# Side-chain replacements in a minibinder against a creatinase N-terminal domain-containing protein

The binder covers a largely acidic patch of strands and loops, where aspartate and glutamate side chains lie among aromatic rings and polar amides. This surface belongs to a creatinase N-terminal domain-containing protein from a marine sediment metagenome, and the sequence shown may be a single domain of it. All structures and binding effects described here are computed, not measured.

Target sequence: MTTTRQDIRRWIIEGIERGATHVVIMCDTFDYEDYPVYIMPGEDPRDKASHENMQRPMECYDLRMDIDAQLNERRANHWDM

Starting minibinder, 69 residues: SMSIAELEALIAMLRLMIRITEADIRRAERSADYSPDEYRKLKSLLATLERRLRRSEAKLAAAEAAASQ

Predicted complex (target, then binder):
């Protein structure tokens, strides 16, 4: 399972359509599959992007900022929590 | 990679766990002294199980398609 730049762009577009402020890329370490979590205005990312149930936050994208810059520097979007 | 039989077994287990978790959620909703933290954990577990089920079903469909070639 390999998450591509195109996958992340698709999720970012969906997040913008939903009115999210961020998209956190999560990984389920049971089967190493990635999925998006959309952070809505007023929500705390730590409440929605937890390590419970073998889940691991990997990257966070700020949808209010330059999307292409963030995709070009994916390592800079690391989740530190 | 998992065989068709292993995927079928995993899917059956996930469906059972989902039913149990849904029942637990309903009990928590009816409880006069339920814990908000425990309720949140149950909902989080259910979401995780549903994602795993969707992925496993997709893998089974792909494995079945490959076996028919």
């Amino acid at each position: 399972m390999t998450t591509t730049r195109q996958d992340i762009r698709r999720w970012i577009i969906e997040g913008i359509e939903r009115g999210a402020t961020h998209v956190v890329i999560m990984c389920d370490t049971f089967d190493y599959e990635d999925y998006p979590v959309y952070i809505m205005p007023g929500e705390d990312p730590r409440d929605k992007a937890s390590h419970e149930n073998m889940q691991r936050p990997m990257e966070c994208y700020d949808l209010r900022m330059d999307i292409d810059a963030q995709l070009n520097e994916r390592r800079a979007n690391h989740w530190d929590m | 990679s998992m065989s068709i039989a292993e995927l079928e077994a995993l899917i059956a287990m996930l469906r059972l766990m989902i039913r149990i978790t849904e029942a637990d959620i309903r009990r928590a909703e009816r409880s006069a002294d339920y814990s908000p933290d425990e309720y949140r954990k149950l909902k989080s577990l259910l979401a995780t199980l549903e994602r795993r089920l969707r992925r496993s079903e997709a893998k089974l469909a792909a494995a079945e398609a490959a076996a028919s070639q």

On the target, strands supply D28, E33, Y35 and Q55 to the site, and loops supply F30, D31, E52, N53 and M54. The starting binder meets this surface mainly through helix 2, while L10 on helix 1 rests against target F30. Each candidate carries one replacement and is compared with the parent sequence, the best design up to that point.

## 1. A to V at position 28

Replacing A with V at binder position 28 is predicted to strengthen binding. This helix 1 position makes no lasting contact with the target as either residue, so the contacts do not explain the gain. V28 becomes part of the parent sequence.

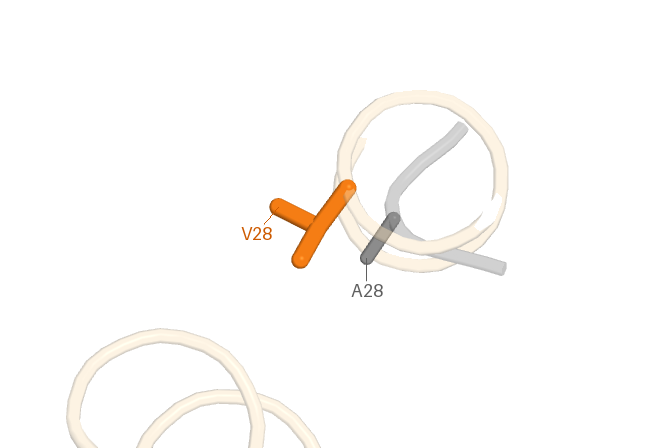
A to V at position 28, with the old side chain gray and the new one orange; target residues are blue in close-ups, but none is near enough to appear here. Each close-up shows one of several predicted models, with close polar atoms joined by dashes; the discussion ignores those that don't recur across predictions.

## 2. T to Y at position 48

T to Y at position 48 is predicted to weaken binding greatly. In the parent, T48 on helix 2 lies against target N53, whereas the tyrosine candidate cannot be placed reliably on the target. A large aromatic ring may not fit where the compact threonine sits. T48 stays.

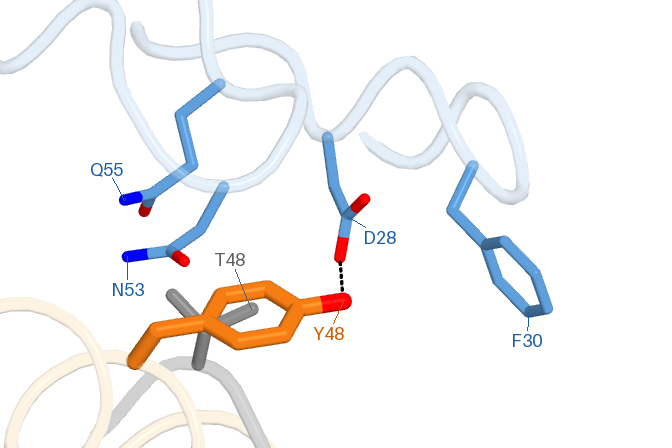
T to Y at position 48, with target D28, F30, N53 and Q55.

## 3. K to D at position 41

With K to D at position 41, predicted binding is much weaker. K41, on helix 2, only grazes target E52, and the candidate has no dependable bound arrangement. The replacement puts a negative charge in place of a positive one near that glutamate, so repulsion is a plausible cause. The parent keeps K41.

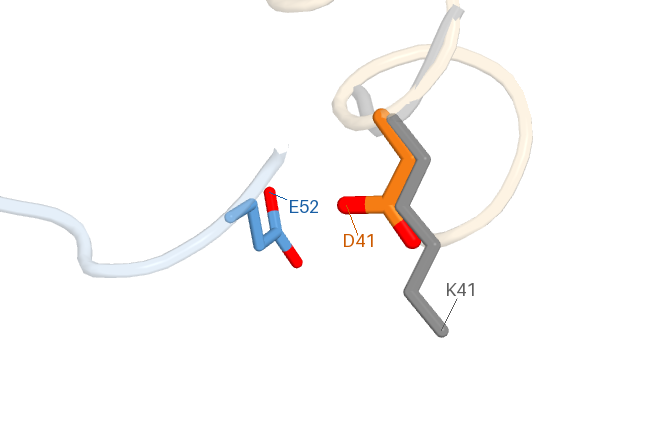
K to D at position 41, overlaid on the parent's pose beside target E52.

## 4. T to Q at position 48

A large loss of predicted binding follows T to Q at position 48. The threonine's contact with target N53 gives way to an uncertain placement of the binder. Glutamine and tyrosine differ chemically but both reach farther than threonine, which suggests that room here is limited. The replacement is dropped.

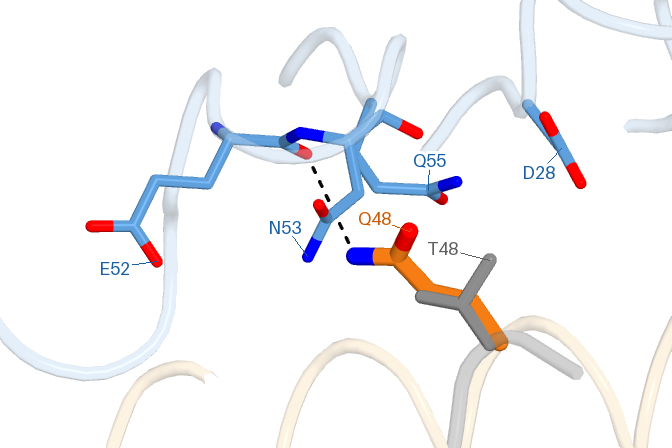
T to Q at position 48, with target D28, E52, N53 and Q55.

## 5. R to Y at position 55

Changing R to Y at position 55 is predicted to weaken binding sharply. R55, on helix 2, forms salt bridges with target D28 and D31 and leans against target E33. With tyrosine, the complex is too uncertain for contacts to be assigned. A bulky, rigid ring probably suits this cluster of carboxylates poorly, and the parent sequence is unchanged.

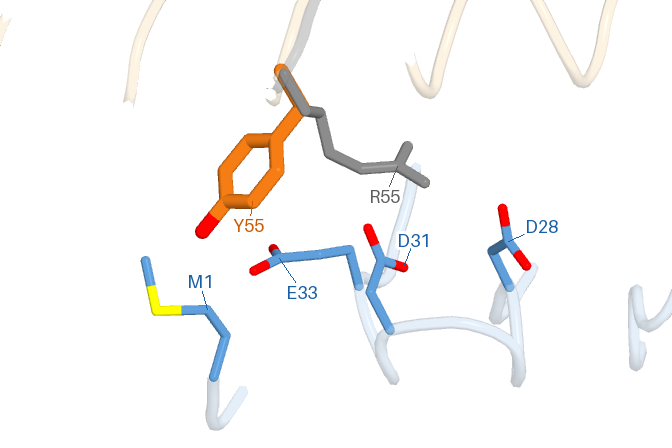
R to Y at position 55, overlaid on the parent's pose, with target M1, D28, D31 and E33.

## 6. R to Y at position 51

The candidate with R to Y at position 51 is expected to bind far more weakly. R51, on helix 2, both lies against target Y35 and hydrogen-bonds to it, while the candidate has no well-defined binding mode. Tyrosine lacks arginine's charge and flexibility, either of which may matter here. R51 is retained.

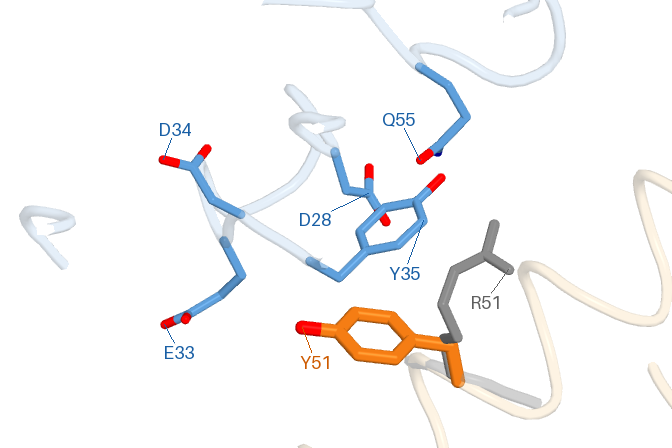
R to Y at position 51, overlaid on the parent's pose, with target D28, E33, D34, Y35 and Q55.

## 7. R to S at position 51

R to S at position 51 is predicted to weaken binding severely. Serine hardly reaches target Y35, losing both the hydrogen bond and the close packing, presumably because it is too short. A new salt bridge between binder K59 and target D31 does not make up the difference, and the candidate is set aside.

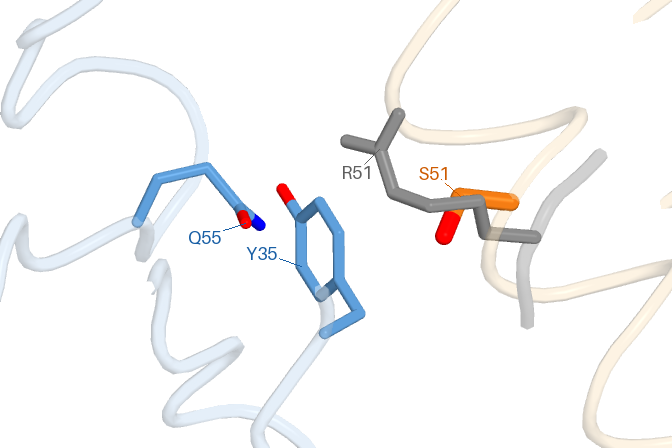
R to S at position 51, with target Y35 and Q55.

## 8. R to Q at position 51

Predicted binding weakens with R to Q at position 51. Glutamine stays against target Y35 but loses the hydrogen bond, and binder R55 now also contacts that ring. The retained packing may be why the penalty is smaller than with serine. The parent still carries R51.

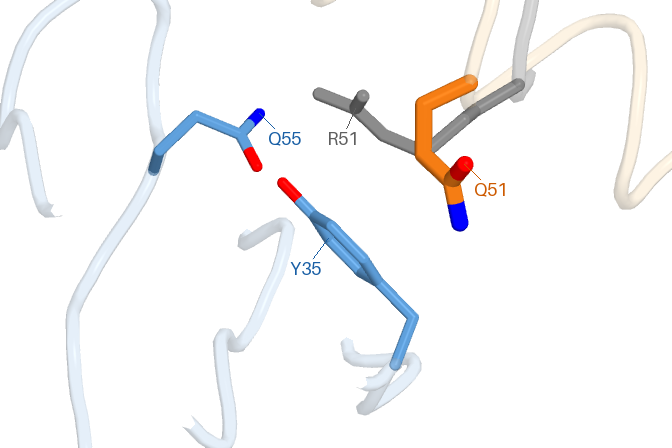
R to Q at position 51, with target Y35 and Q55.

## 9. R to N at position 55

Changing R to N at position 55 is predicted to strengthen binding. The arginine's salt bridges with target D28 and D31 disappear, and asparagine only brushes target D31 and E33. Elsewhere, binder R51 gains a salt bridge with target D28, while binder S44 loses its hydrogen bond to target N53.

One reading is that a small polar residue leaves room for R51, one helical turn away, to reach the aspartate, which a bulky tyrosine might not allow. N55 joins V28 in the parent sequence.

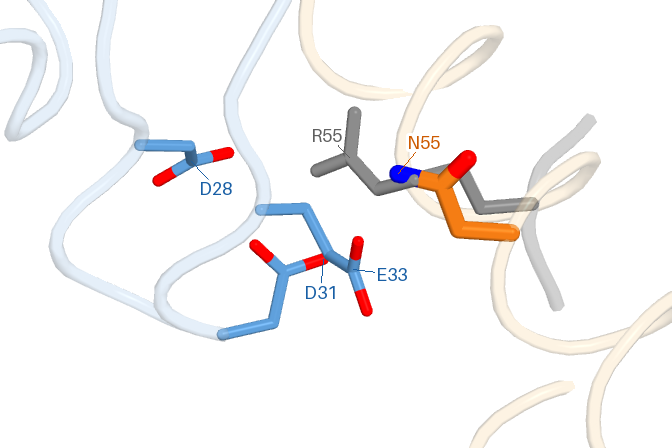
R to N at position 55, with target D28, D31 and E33.

## 10. R to S at position 51

In the updated parent, R to S at position 51 is predicted to weaken binding greatly. Here R51 forms a salt bridge with target D28, hydrogen-bonds to target Y35 and Q55, and rests against the Y35 ring. With serine, the binder's position on the target becomes uncertain. Lacking arginine at both 51 and 55 may leave too little to engage the acidic patch, and R51 stays.

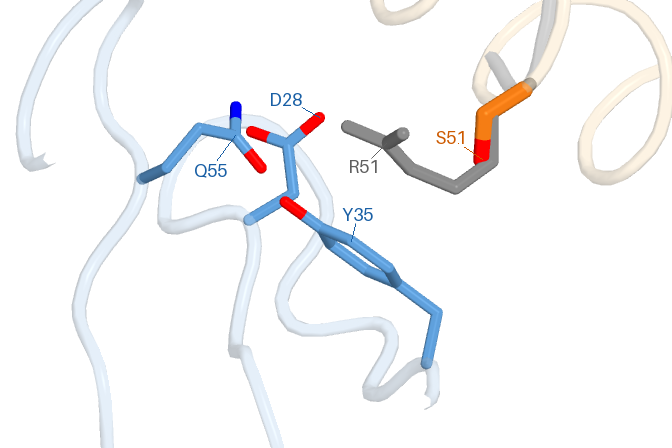
R to S at position 51, overlaid on the parent's pose, with target D28, Y35 and Q55.

## 11. S to A at position 56

The candidate with S to A at position 56 is expected to bind more strongly. Neither residue contacts the target consistently. Alanine generally favors helices more than serine does and may steady helix 2, although the contacts themselves offer no explanation. A56 is carried forward.

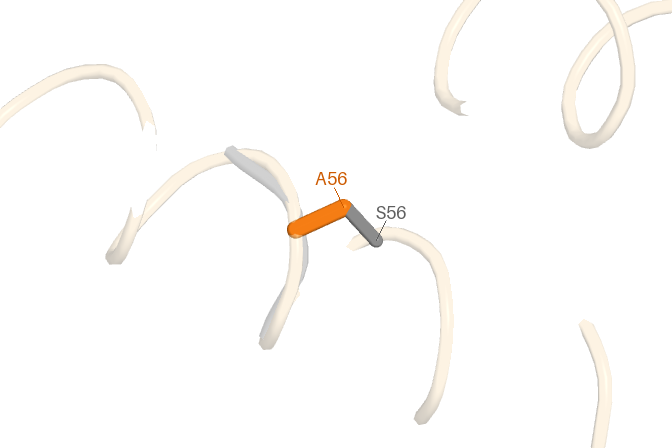
S to A at position 56, with no target residue near enough to be drawn.

## 12. E to K at position 50

E to K at position 50 leaves predicted binding about the same. This helix 2 position has no persistent partner on the target before or after the replacement. Adding positive charge away from the contacts appears insufficient, even against an acidic site. The parent keeps E50.

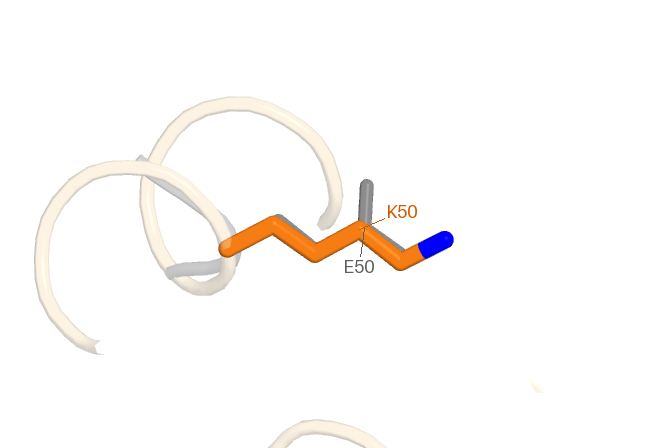
E to K at position 50, with no target residue close enough to show.

## 13. S to N at position 44

With S to N at position 44, predicted binding is essentially unchanged. S44, on helix 2, makes only glancing contact with target E52 and N53, whereas asparagine hydrogen-bonds to E52. The new bond may simply replace similar bonds to water, giving little net benefit. S44 is retained.

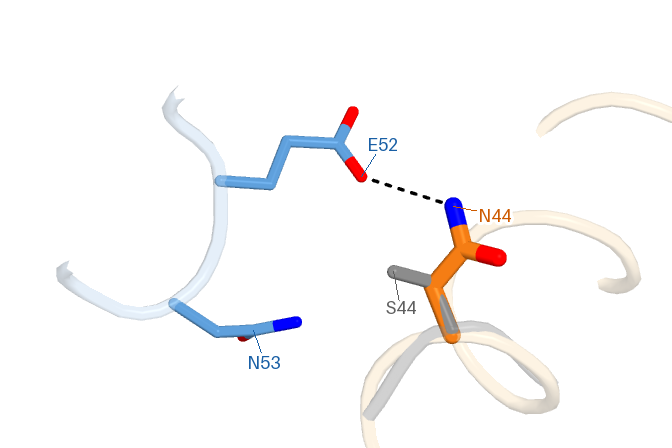
S to N at position 44, with target E52 and N53.

## 14. K to N at position 41

Replacing K with N at position 41 is predicted to weaken binding. Both residues only skim target E52, but neighboring binder R40 loses its salt bridge with that glutamate. Together with the larger penalty for aspartate in an earlier parent, this suggests that positive charge at 41 helps hold this part of the helix near E52. K41 remains.

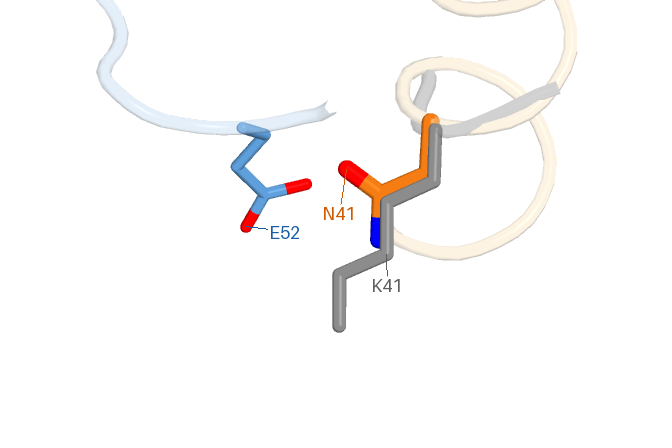
K to N at position 41, beside target E52.

## 15. R to K at position 51

Predicted binding falls steeply with R to K at position 51. Lysine preserves the salt bridge with target D28 and the packing against target Y35, but not the hydrogen bond to target Q55. Binder N55 also loses the contact it makes with target E33 in the current parent.

Charge alone therefore seems inadequate. Arginine's flat guanidinium group can engage several partners at once, which may explain why Y, S, Q and K all fall short. The replacement is not kept.

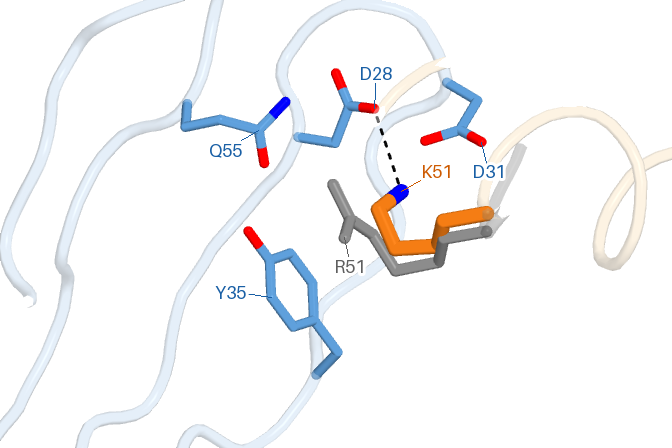
R to K at position 51, with target D28, D31, Y35 and Q55.

## 16. R to Y at position 52

R to Y at position 52 is predicted to weaken binding by a wide margin. R52, on helix 2, forms a salt bridge with target D28, lies against target F30 and hydrogen-bonds to the backbone of target N53. No trustworthy complex emerges with tyrosine, which cannot form the salt bridge and probably cannot span the same partners. R52 stays.

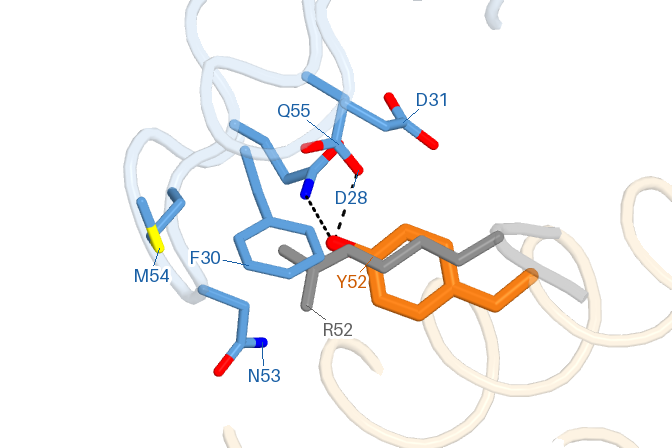
R to Y at position 52, with target D28, F30, D31, N53, M54 and Q55.

## Final design and target preferences

The best design combines A to V at position 28, R to N at position 55 and S to A at position 56. It is predicted to bind far more strongly than the starting minibinder, and its interface is modelled with confidence.

Final sequence: SMSIAELEALIAMLRLMIRITEADIRRVERSADYSPDEYRKLKSLLATLERRLRNAEAKLAAAEAAASQ

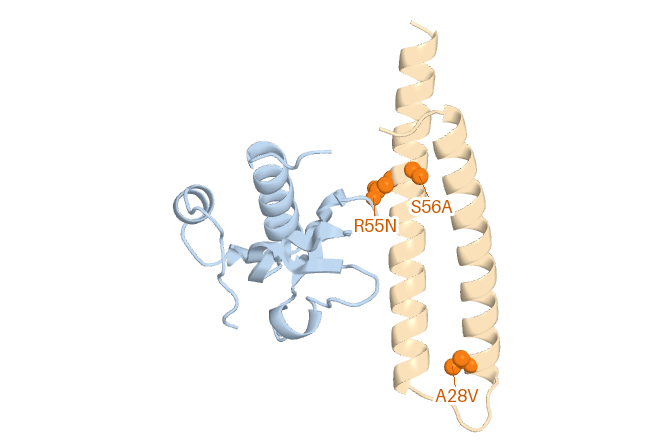
The whole final complex, with the target pale blue, the binder pale orange and the side chains that differ from the start as orange spheres.

The predictions favor a helix that presents arginines at positions 51 and 52 to target D28. R51 also engages target Y35 and Q55, while R52 reaches target F30 and the N53 backbone. Beside them, compact side chains are preferred: threonine at 48 against target N53, and asparagine at 55, which in the final model hydrogen-bonds to target D31 and rests against E33.

Positive residues flank this center. Binder R40 pairs with target E52, lysine is favored at neighboring position 41, and binder K59 pairs with target E33. Binder L10 and L45 add packing against target F30 and N53, respectively, though no candidate tests positions 10, 40, 45 or 59. Away from the contacts, valine at 28 and alanine at 56 are favored for reasons that remain uncertain.

The predictions disfavor replacing R51, even with lysine, as well as tyrosine at 52 or 55, longer side chains at 48, and loss or reversal of the positive charge at 41.